The target was a bacterial protein containing a response regulatory domain, a fold familiar from two-component signalling. Its binding site combined a helical face, part hydrophobic and part charged, with the loops beside it.

Target sequence: MEKGYILVAEDDPVLREVYVKKFSIAGYKIHTANNGEETLTAIEQETPDLLLLDINMPVMDGFSVLEKFPKEERTFPIILLTNFGDDKNRARGEELGADDYFIKSQMTMRKLLEMVDDLMKARRYWNK

Starting nanobody: EVQLVESGGGLVQAGGSLRLSCVASGIIFSLDFMAWYRQPPGNERDWVATIFETLTNYADSVKGRFTVSRDNAKNTLYLQMNSLEPEDTATYYCWDWDHGIWGQGTLVTVSS

In silico complex, binder last:
């Protein structure tokens, strides 16, 4: 398998297209989900190597998805996507076991790619 | 050096319209992936609109009233704001997601 399988849960269709294009060029397999329920379904169909999870989604938000995959019970890291580094949202994400945070208004796509690469490399190392 | 400069802000009455511009200067790869944000007085910056290539999306609070567009020949991003409401009062910023660059902002004040 090339660099691994990333599932992106994001309700903004423009951002989904950005993620698909940027991560595909970087050599990842990408699947997208439009809301929390689709995210759960996609995980059941094929366990991702990493989940990019937007907090603000319709039907079921990102925190509700995160609650269903406690860190000790899942095999993949989760990066939460947020518009701002709200202290409340950050604290809640940490309590629920998020592995990292990407702040859309403060960080570049290059930084997100680096965060994903680092987590994917660490995952492969520990699986050997 | 890459810079983004917003303009077109001002004082307008509720129901009115404004067109904001964000001009890019310096060495820039493209304006393919840009956004508009706004910061109401005393509040955090809120997302307004995103454009990637030809795709656009908007915050629920501005859908149907605001339109983002781009003129690549002029290296300019636009935000057409119609049916303005007092809660649209804010400093408006453009954001380049690939380069991590903010503009300096342009103030929009909507009075009732």
């Amino acid at each position: 398998m090339e660099k691994g399988y990333i599932l992106v849960a994001e309700d903004d269709p423009v951002l989904r297209e950005v993620y698909v294009k940027k991560f595909s060029i970087a050599g990842y397999k990408i699947h997208t989900a439009n809301n929390g329920e689709e995210t759960l379904t996609a995980i059941e169909q094929e366990t991702p190597d990493l989940l990019l999870l937007d907090i603000n989604m319709p039907v079921m938000d990102g925190f509700s998805v995160l609650e269903k995959f406690p860190k000790e019970e899942r095999t993949f890291p989760i990066i939460l996507l947020t518009n701002f580094g709200d202290d409340k949202n950050r604290a809640r994400g940490e309590e629920l076991g998020a592995d990292d945070y990407f702040i859309k208004s403060q960080m570049t796509m290059r930084k997100l790619l680096e965060m994903v690469d680092d987590l994917m490399k660490a995952r492969r190392y520990w699986n050997k | 050096e890459v810079q983004l400069v917003e303009s077109g802000g001002g004082l307008v009455q509720a129901g009115g319209s404004l067109r904001l511009s964000c001009v890019a200067s310096g060495i820039i790869f493209s304006l393919d992936f840009m956004a508009w944000y706004r910061q109401p007085p005393g509040n955090e910056r809120d997302w307004v609109a995103t454009i990637f290539e030809t795709l656009t999306n908007y915050a629920d609070s501005v859908k149907g009233r605001f339109t983002v567009s781009r003129d690549n020949a002029k290296n300019t991003l636009y935000l057409q704001m119609n049916s303005l409401e007092p809660e649209d009062t804010a400093t408006y910023y453009c954001w380049d997601w690939d380069h991590g660059i903010w503009g300096q902002g342009t103030l929009v004040t909507v009075s009732s």

Residues are numbered sequentially along each chain, without an antibody numbering scheme. Every structure and every effect on binding described here came from computation, and none was measured.

In the starting model, the nanobody's Phe33, in CDR1, lay against the target's Leu15, Val18 and Met109. CDR2 covered the target from Asp12 to Lys21, while CDR3 reached Lys22 and the loop from Lys104 onward. Framework residues touched the target's Phe84 and Ser105. This nanobody was the first working design, and each variant was built from, and compared with, the working design of the moment.

The first design put serine in place of Asn57, tyrosine in place of Asp98 and isoleucine in place of Gly100. Predicted affinity was far lower. In CDR2, Asn57 had hydrogen-bonded to the target's Asp12; in CDR3, Asp98 had formed a salt bridge with its Lys22, and Gly100 had grazed its Thr108. Losing those polar partners may have mattered, but no reliable binding pose emerged to show it.

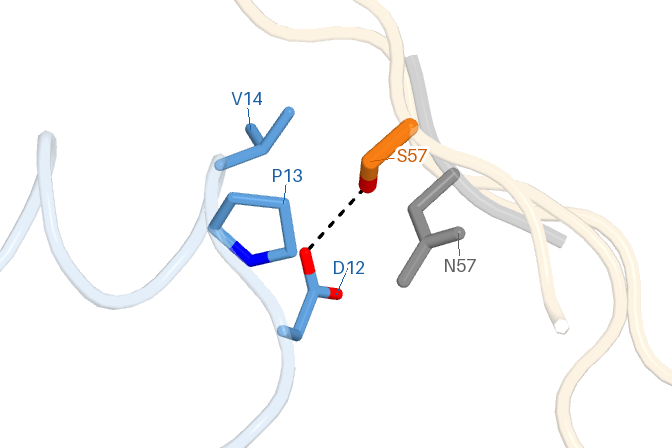
Serine in place of Asn57 near the target's Asp12, Pro13 and Val14, with the old side chain gray, the new one orange and target residues blue. These views use one predicted model apiece and draw its polar contacts as dashes; the description keeps to bonds found in a majority of the models.

Tryptophan in place of Phe52, in CDR2, scored below the working design. The phenylalanine had rested on the target's Glu17, Val18 and Lys21. The larger ring could not be placed with confidence, leaving the cause open.

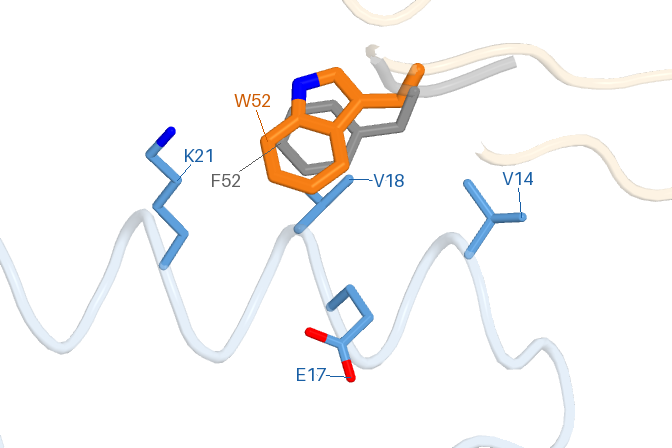
Tryptophan in place of Phe52, with the target's Val14, Glu17, Val18 and Lys21.

With tyrosine in place of Phe33, isoleucine in place of Phe52 and arginine in place of Glu53, predicted affinity fell steeply. Both phenylalanines had covered the target's Val18, and Glu53 had paired with its Lys21. Arginine would set one positive charge beside another, though the model was too uncertain to blame any one replacement.

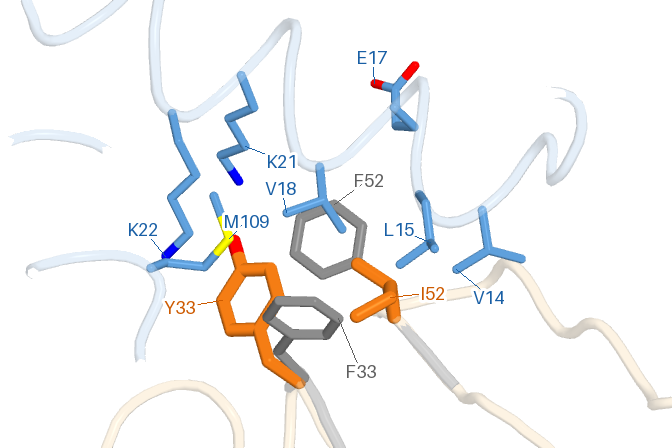
Tyrosine at 33 and isoleucine at 52, overlaid on the earlier pose near the target's Leu15, Val18, Lys21 and Met109.

Asparagine in place of Thr50, together with tryptophan in place of Phe52, gave higher predicted affinity. Thr50, in CDR2, had only brushed the target's Val14, whereas asparagine packed against it and hydrogen-bonded to Asp12. Trp52 kept the same neighbours as phenylalanine. Since tryptophan alone had scored lower, the asparagine apparently made the difference, although it was never tested without Trp52. Both replacements entered the working design.

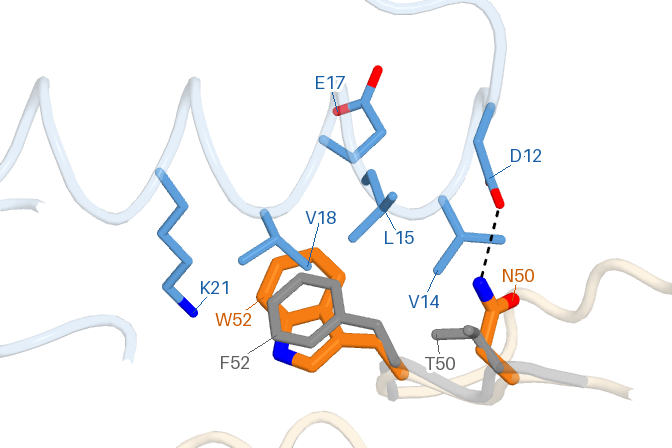
Asparagine at 50 and tryptophan at 52, with the target's Asp12, Val14, Glu17, Val18 and Lys21.

Alanine in place of Gly100 lowered predicted affinity. Either residue made only glancing contact with the target's Thr108, but the nanobody's Trp95 stopped packing against Lys104. Glycine may have allowed CDR3 a backbone shape that alanine disfavored.

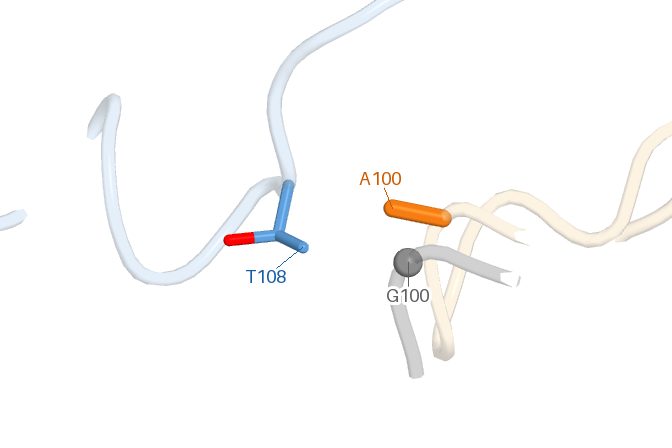
Alanine in place of Gly100 beside the target's Thr108.

The next design, with tyrosine in place of Trp97 in CDR3, scored above the working design and succeeded it. Tryptophan had packed against the target's Leu15, Tyr19, Phe102, Thr108 and Met109 and hydrogen-bonded to the backbone of Met107. Tyrosine touched the area only lightly. Elsewhere, the nanobody's Phe33 traded Val14 for Met109, and its Tyr37 gained a hydrogen bond to Asn83. The smaller ring perhaps let the nanobody settle better, since its own contacts did not explain the gain.

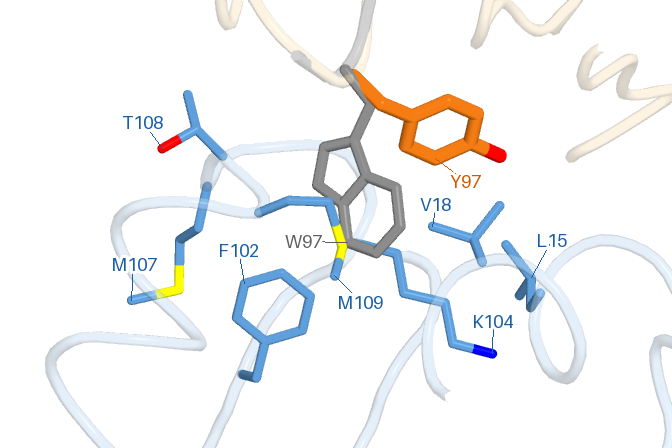
Tyrosine in place of Trp97, with the target's Leu15, Phe102, Lys104, Met107, Thr108 and Met109.

Predicted affinity rose with valine in place of Ile51, histidine in place of Asn57 and serine in place of Tyr58, and all three CDR2 replacements were kept. Position 51 still only skimmed the target's Val14, and position 58 had no lasting contact before or after. Histidine packed on Asp12 and Pro13 without the asparagine's hydrogen bond. The nanobody's Tyr97 now leaned on Lys104, while its Glu53 lost the salt bridge to Lys21. The design thus improved despite shedding polar contacts, and no single replacement could be credited.

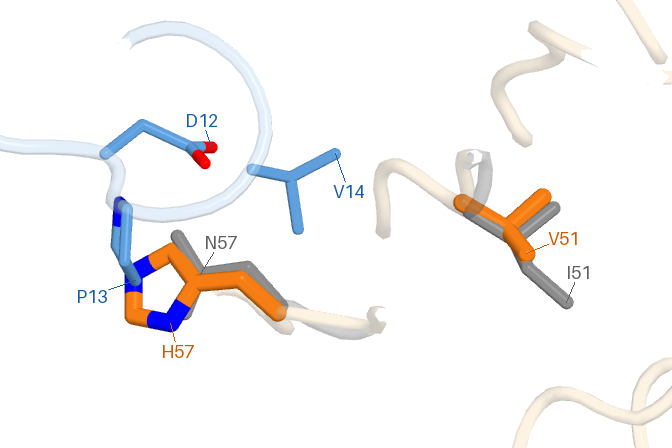
Histidine at 57 and valine at 51 near the target's Asp12, Pro13 and Val14.

Alanine in place of Val51, arginine in place of Thr56 and leucine in place of Tyr97 scored far below the working design. The two CDR2 residues had been marginal neighbours of the target's Val14. Tyr97 had packed on Lys104 and made a backbone-to-backbone hydrogen bond with Met109. Leucine may have been a poor substitute for a flat ring, but there was no dependable pose to check.

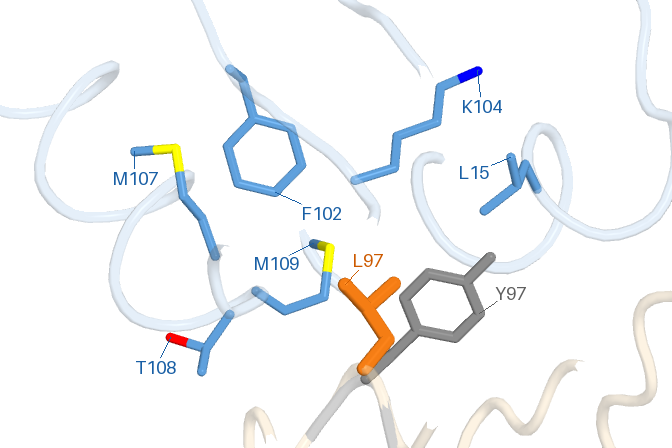
Leucine in place of Tyr97 among the target's Leu15, Phe102, Lys104 and Met109.

A design carrying isoleucine in place of Val51, tyrosine in place of Leu55 and arginine in place of Tyr97 had much lower predicted affinity. Leu55, in CDR2, had rested against the target's Glu17. Arginine brought positive charge near the target's Lys104 and Lys22, a plausible liability, though the binding mode remained unresolved.

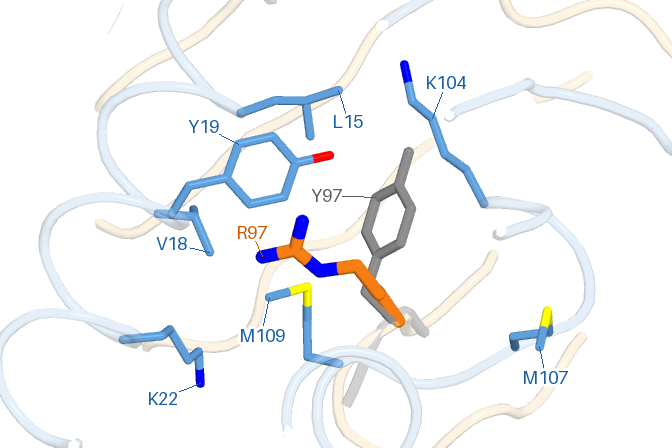
Arginine in place of Tyr97, overlaid on the earlier pose near the target's Leu15, Lys22, Lys104 and Met109.

Tyrosine in place of Asn50 sharply reduced predicted affinity. The ring kept contact with the target's Val14 and Leu15 and reached Asn83 with a hydrogen bond, but merely packed against Asp12, to which asparagine had hydrogen-bonded. The nanobody's His57 picked up a bond to Asp12, evidently without compensating. This suggested that a compact hydrogen-bond donor suited position 50 better than a wide-reaching ring.

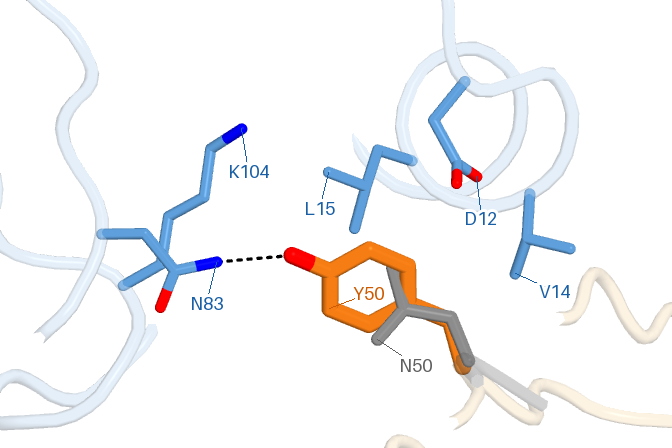
Tyrosine in place of Asn50, with the target's Asp12, Val14, Leu15, Asn83 and Lys104.

With aspartate in place of Asn50, tyrosine in place of Trp95 and asparagine in place of His99, the design scored far lower. Aspartate would face the like charge of the target's Asp12. In CDR3, Trp95 had hydrogen-bonded to the backbone of Lys104 and packed on Ser105 and Gln106, while His99 had hardly met Thr108. Either of the first two replacements could have hurt, but no trustworthy pose was found.

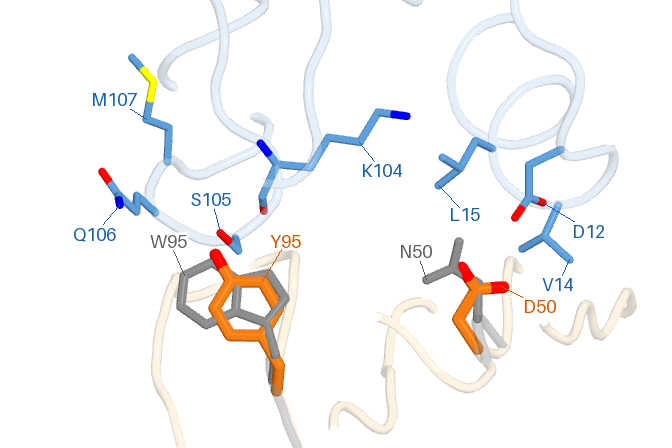
Tyrosine at 95 and aspartate at 50, overlaid on the earlier pose near the target's Asp12, Lys104, Ser105 and Gln106.

Tryptophan in place of Tyr97 took predicted affinity far below that of the working design. It recovered its broad packing around the target's Leu15, Tyr19 and Phe102, but bonded to the backbone of Met107 instead of Met109. The nanobody's Phe33 lost Met109, and its Trp95 lost Gln106. Filling this space more fully seemed to come at the neighbours' expense.

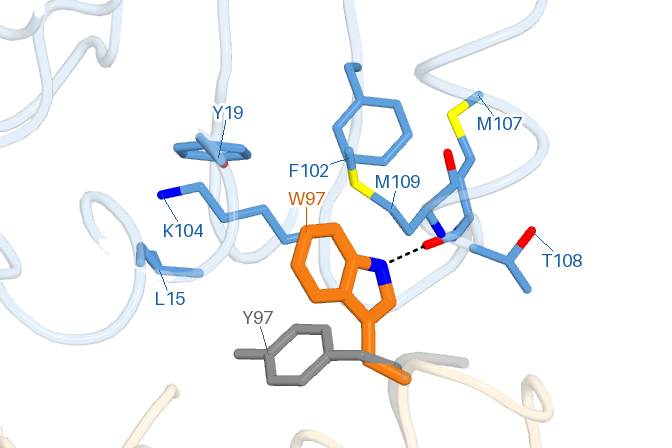
Tryptophan in place of Tyr97, with the target's Leu15, Tyr19, Phe102, Met107 and Met109.

Lysine in place of Leu55, combined with tryptophan in place of His57, brought a large drop in predicted affinity. Lysine might have been expected to pair with the target's Glu17, while tryptophan added bulk where histidine had met Asp12 and Pro13. The pose was uncertain, and their effects could not be separated.

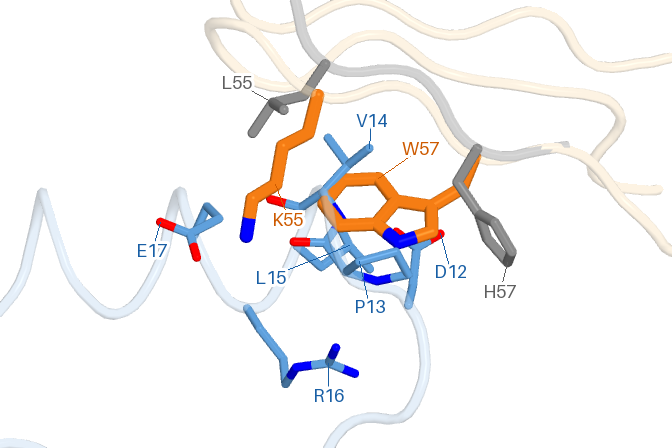
Tryptophan at 57 and lysine at 55, overlaid on the earlier pose near the target's Asp12, Pro13, Val14 and Glu17.

Predicted affinity was much lower with lysine in place of Asn50 and alanine in place of Val51. Lysine did form a salt bridge with the target's Asp12, but it gave up packing on Val14, and alanine lost its predecessor's faint touch there. The nanobody's Phe33 also slipped off Met109. A long charged side chain may have fitted poorly beside this hydrophobic patch, although the alanine could have contributed.

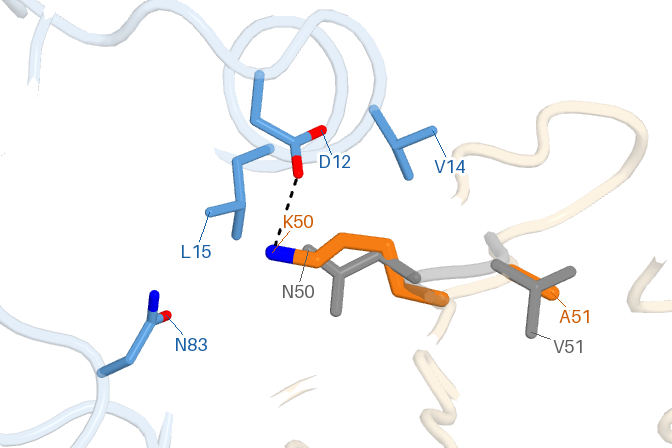
Lysine at 50 and alanine at 51, with the target's Asp12, Val14, Leu15 and Asn83.

Threonine in place of Asn50, isoleucine in place of Val51 and tryptophan in place of Tyr97, all starting residues, scored far below the working design. Threonine touched the target's Val14 but lost Leu15 and the bond to Asp12, while position 51 stayed peripheral. Tryptophan packed on Leu15 and Lys104 and bonded to the latter's backbone instead of Met109's. These losses fitted the earlier patterns at positions 50 and 97.

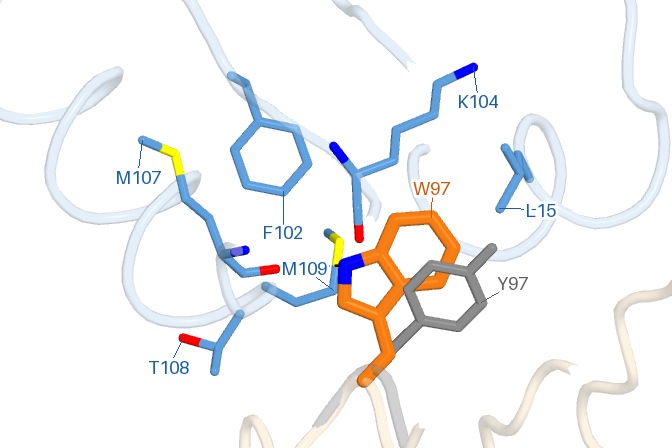
Tryptophan in place of Tyr97 beside the target's Leu15, Phe102, Lys104 and Met109.

Asparagine in place of Leu55 left predicted affinity far lower. Leucine had packed against the target's Glu17, perhaps using the nonpolar stem of that side chain, which a small polar amide would cover less well. With no convincing pose for the variant, that remained an inference.

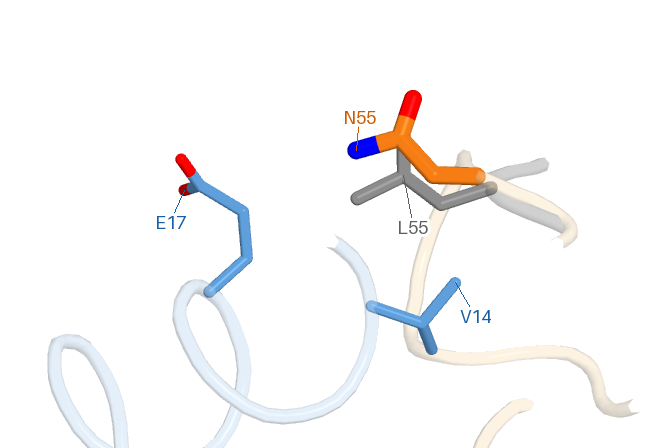
Asparagine in place of Leu55, overlaid on the earlier pose beside the target's Val14 and Glu17.

The best design overall carried Asn50, Val51, Trp52, His57, Ser58 and Tyr97. Its predicted affinity was far higher than the starting nanobody's, and its interface was modelled with confidence.

Final nanobody: EVQLVESGGGLVQAGGSLRLSCVASGIIFSLDFMAWYRQPPGNERDWVANVWETLTHSADSVKGRFTVSRDNAKNTLYLQMNSLEPEDTATYYCWDYDHGIWGQGTLVTVSS

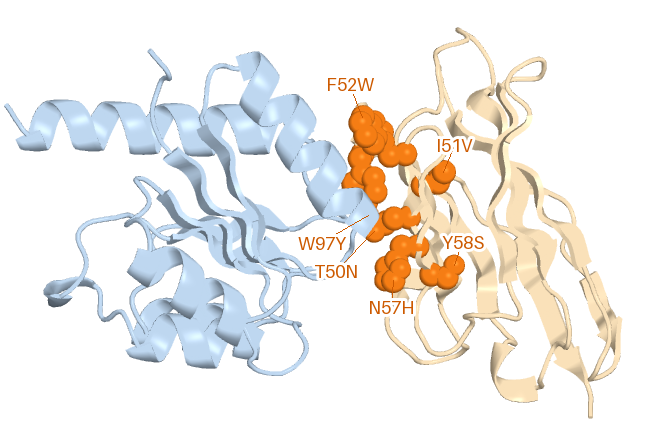
The final complex, with the target pale blue, the nanobody pale orange and side chains that differ from the start as orange spheres.

On the target's helical face, the predictions favored a compact, neutral hydrogen-bond donor at nanobody position 50, serving Asp12 while packing on Val14 and Leu15. Nonpolar and aromatic side chains surrounded it: Phe33 over Leu15, Val18 and Met109, Leu55 against Glu17, and Trp52 across Glu17, Val18 and Lys21, the last succeeding only alongside Asn50. His57 covered Asp12 and Pro13, though its own contribution was never isolated.

Along the target's Lys104 loop, the predictions favored tyrosine over tryptophan at nanobody position 97 and glycine over alanine at 100. The best design also retained Trp95 bonded to that loop's backbone, Asp98 paired with Lys22, and the framework's Tyr37 and Trp102 against Ser105. The replacements to avoid were tyrosine at 50, tryptophan at 97 and asparagine at 55, with weaker evidence, from combined replacements only, against charge at 50, 55 or 97. In these models, side chains that fitted their neighbours did better than those that simply touched more of the target.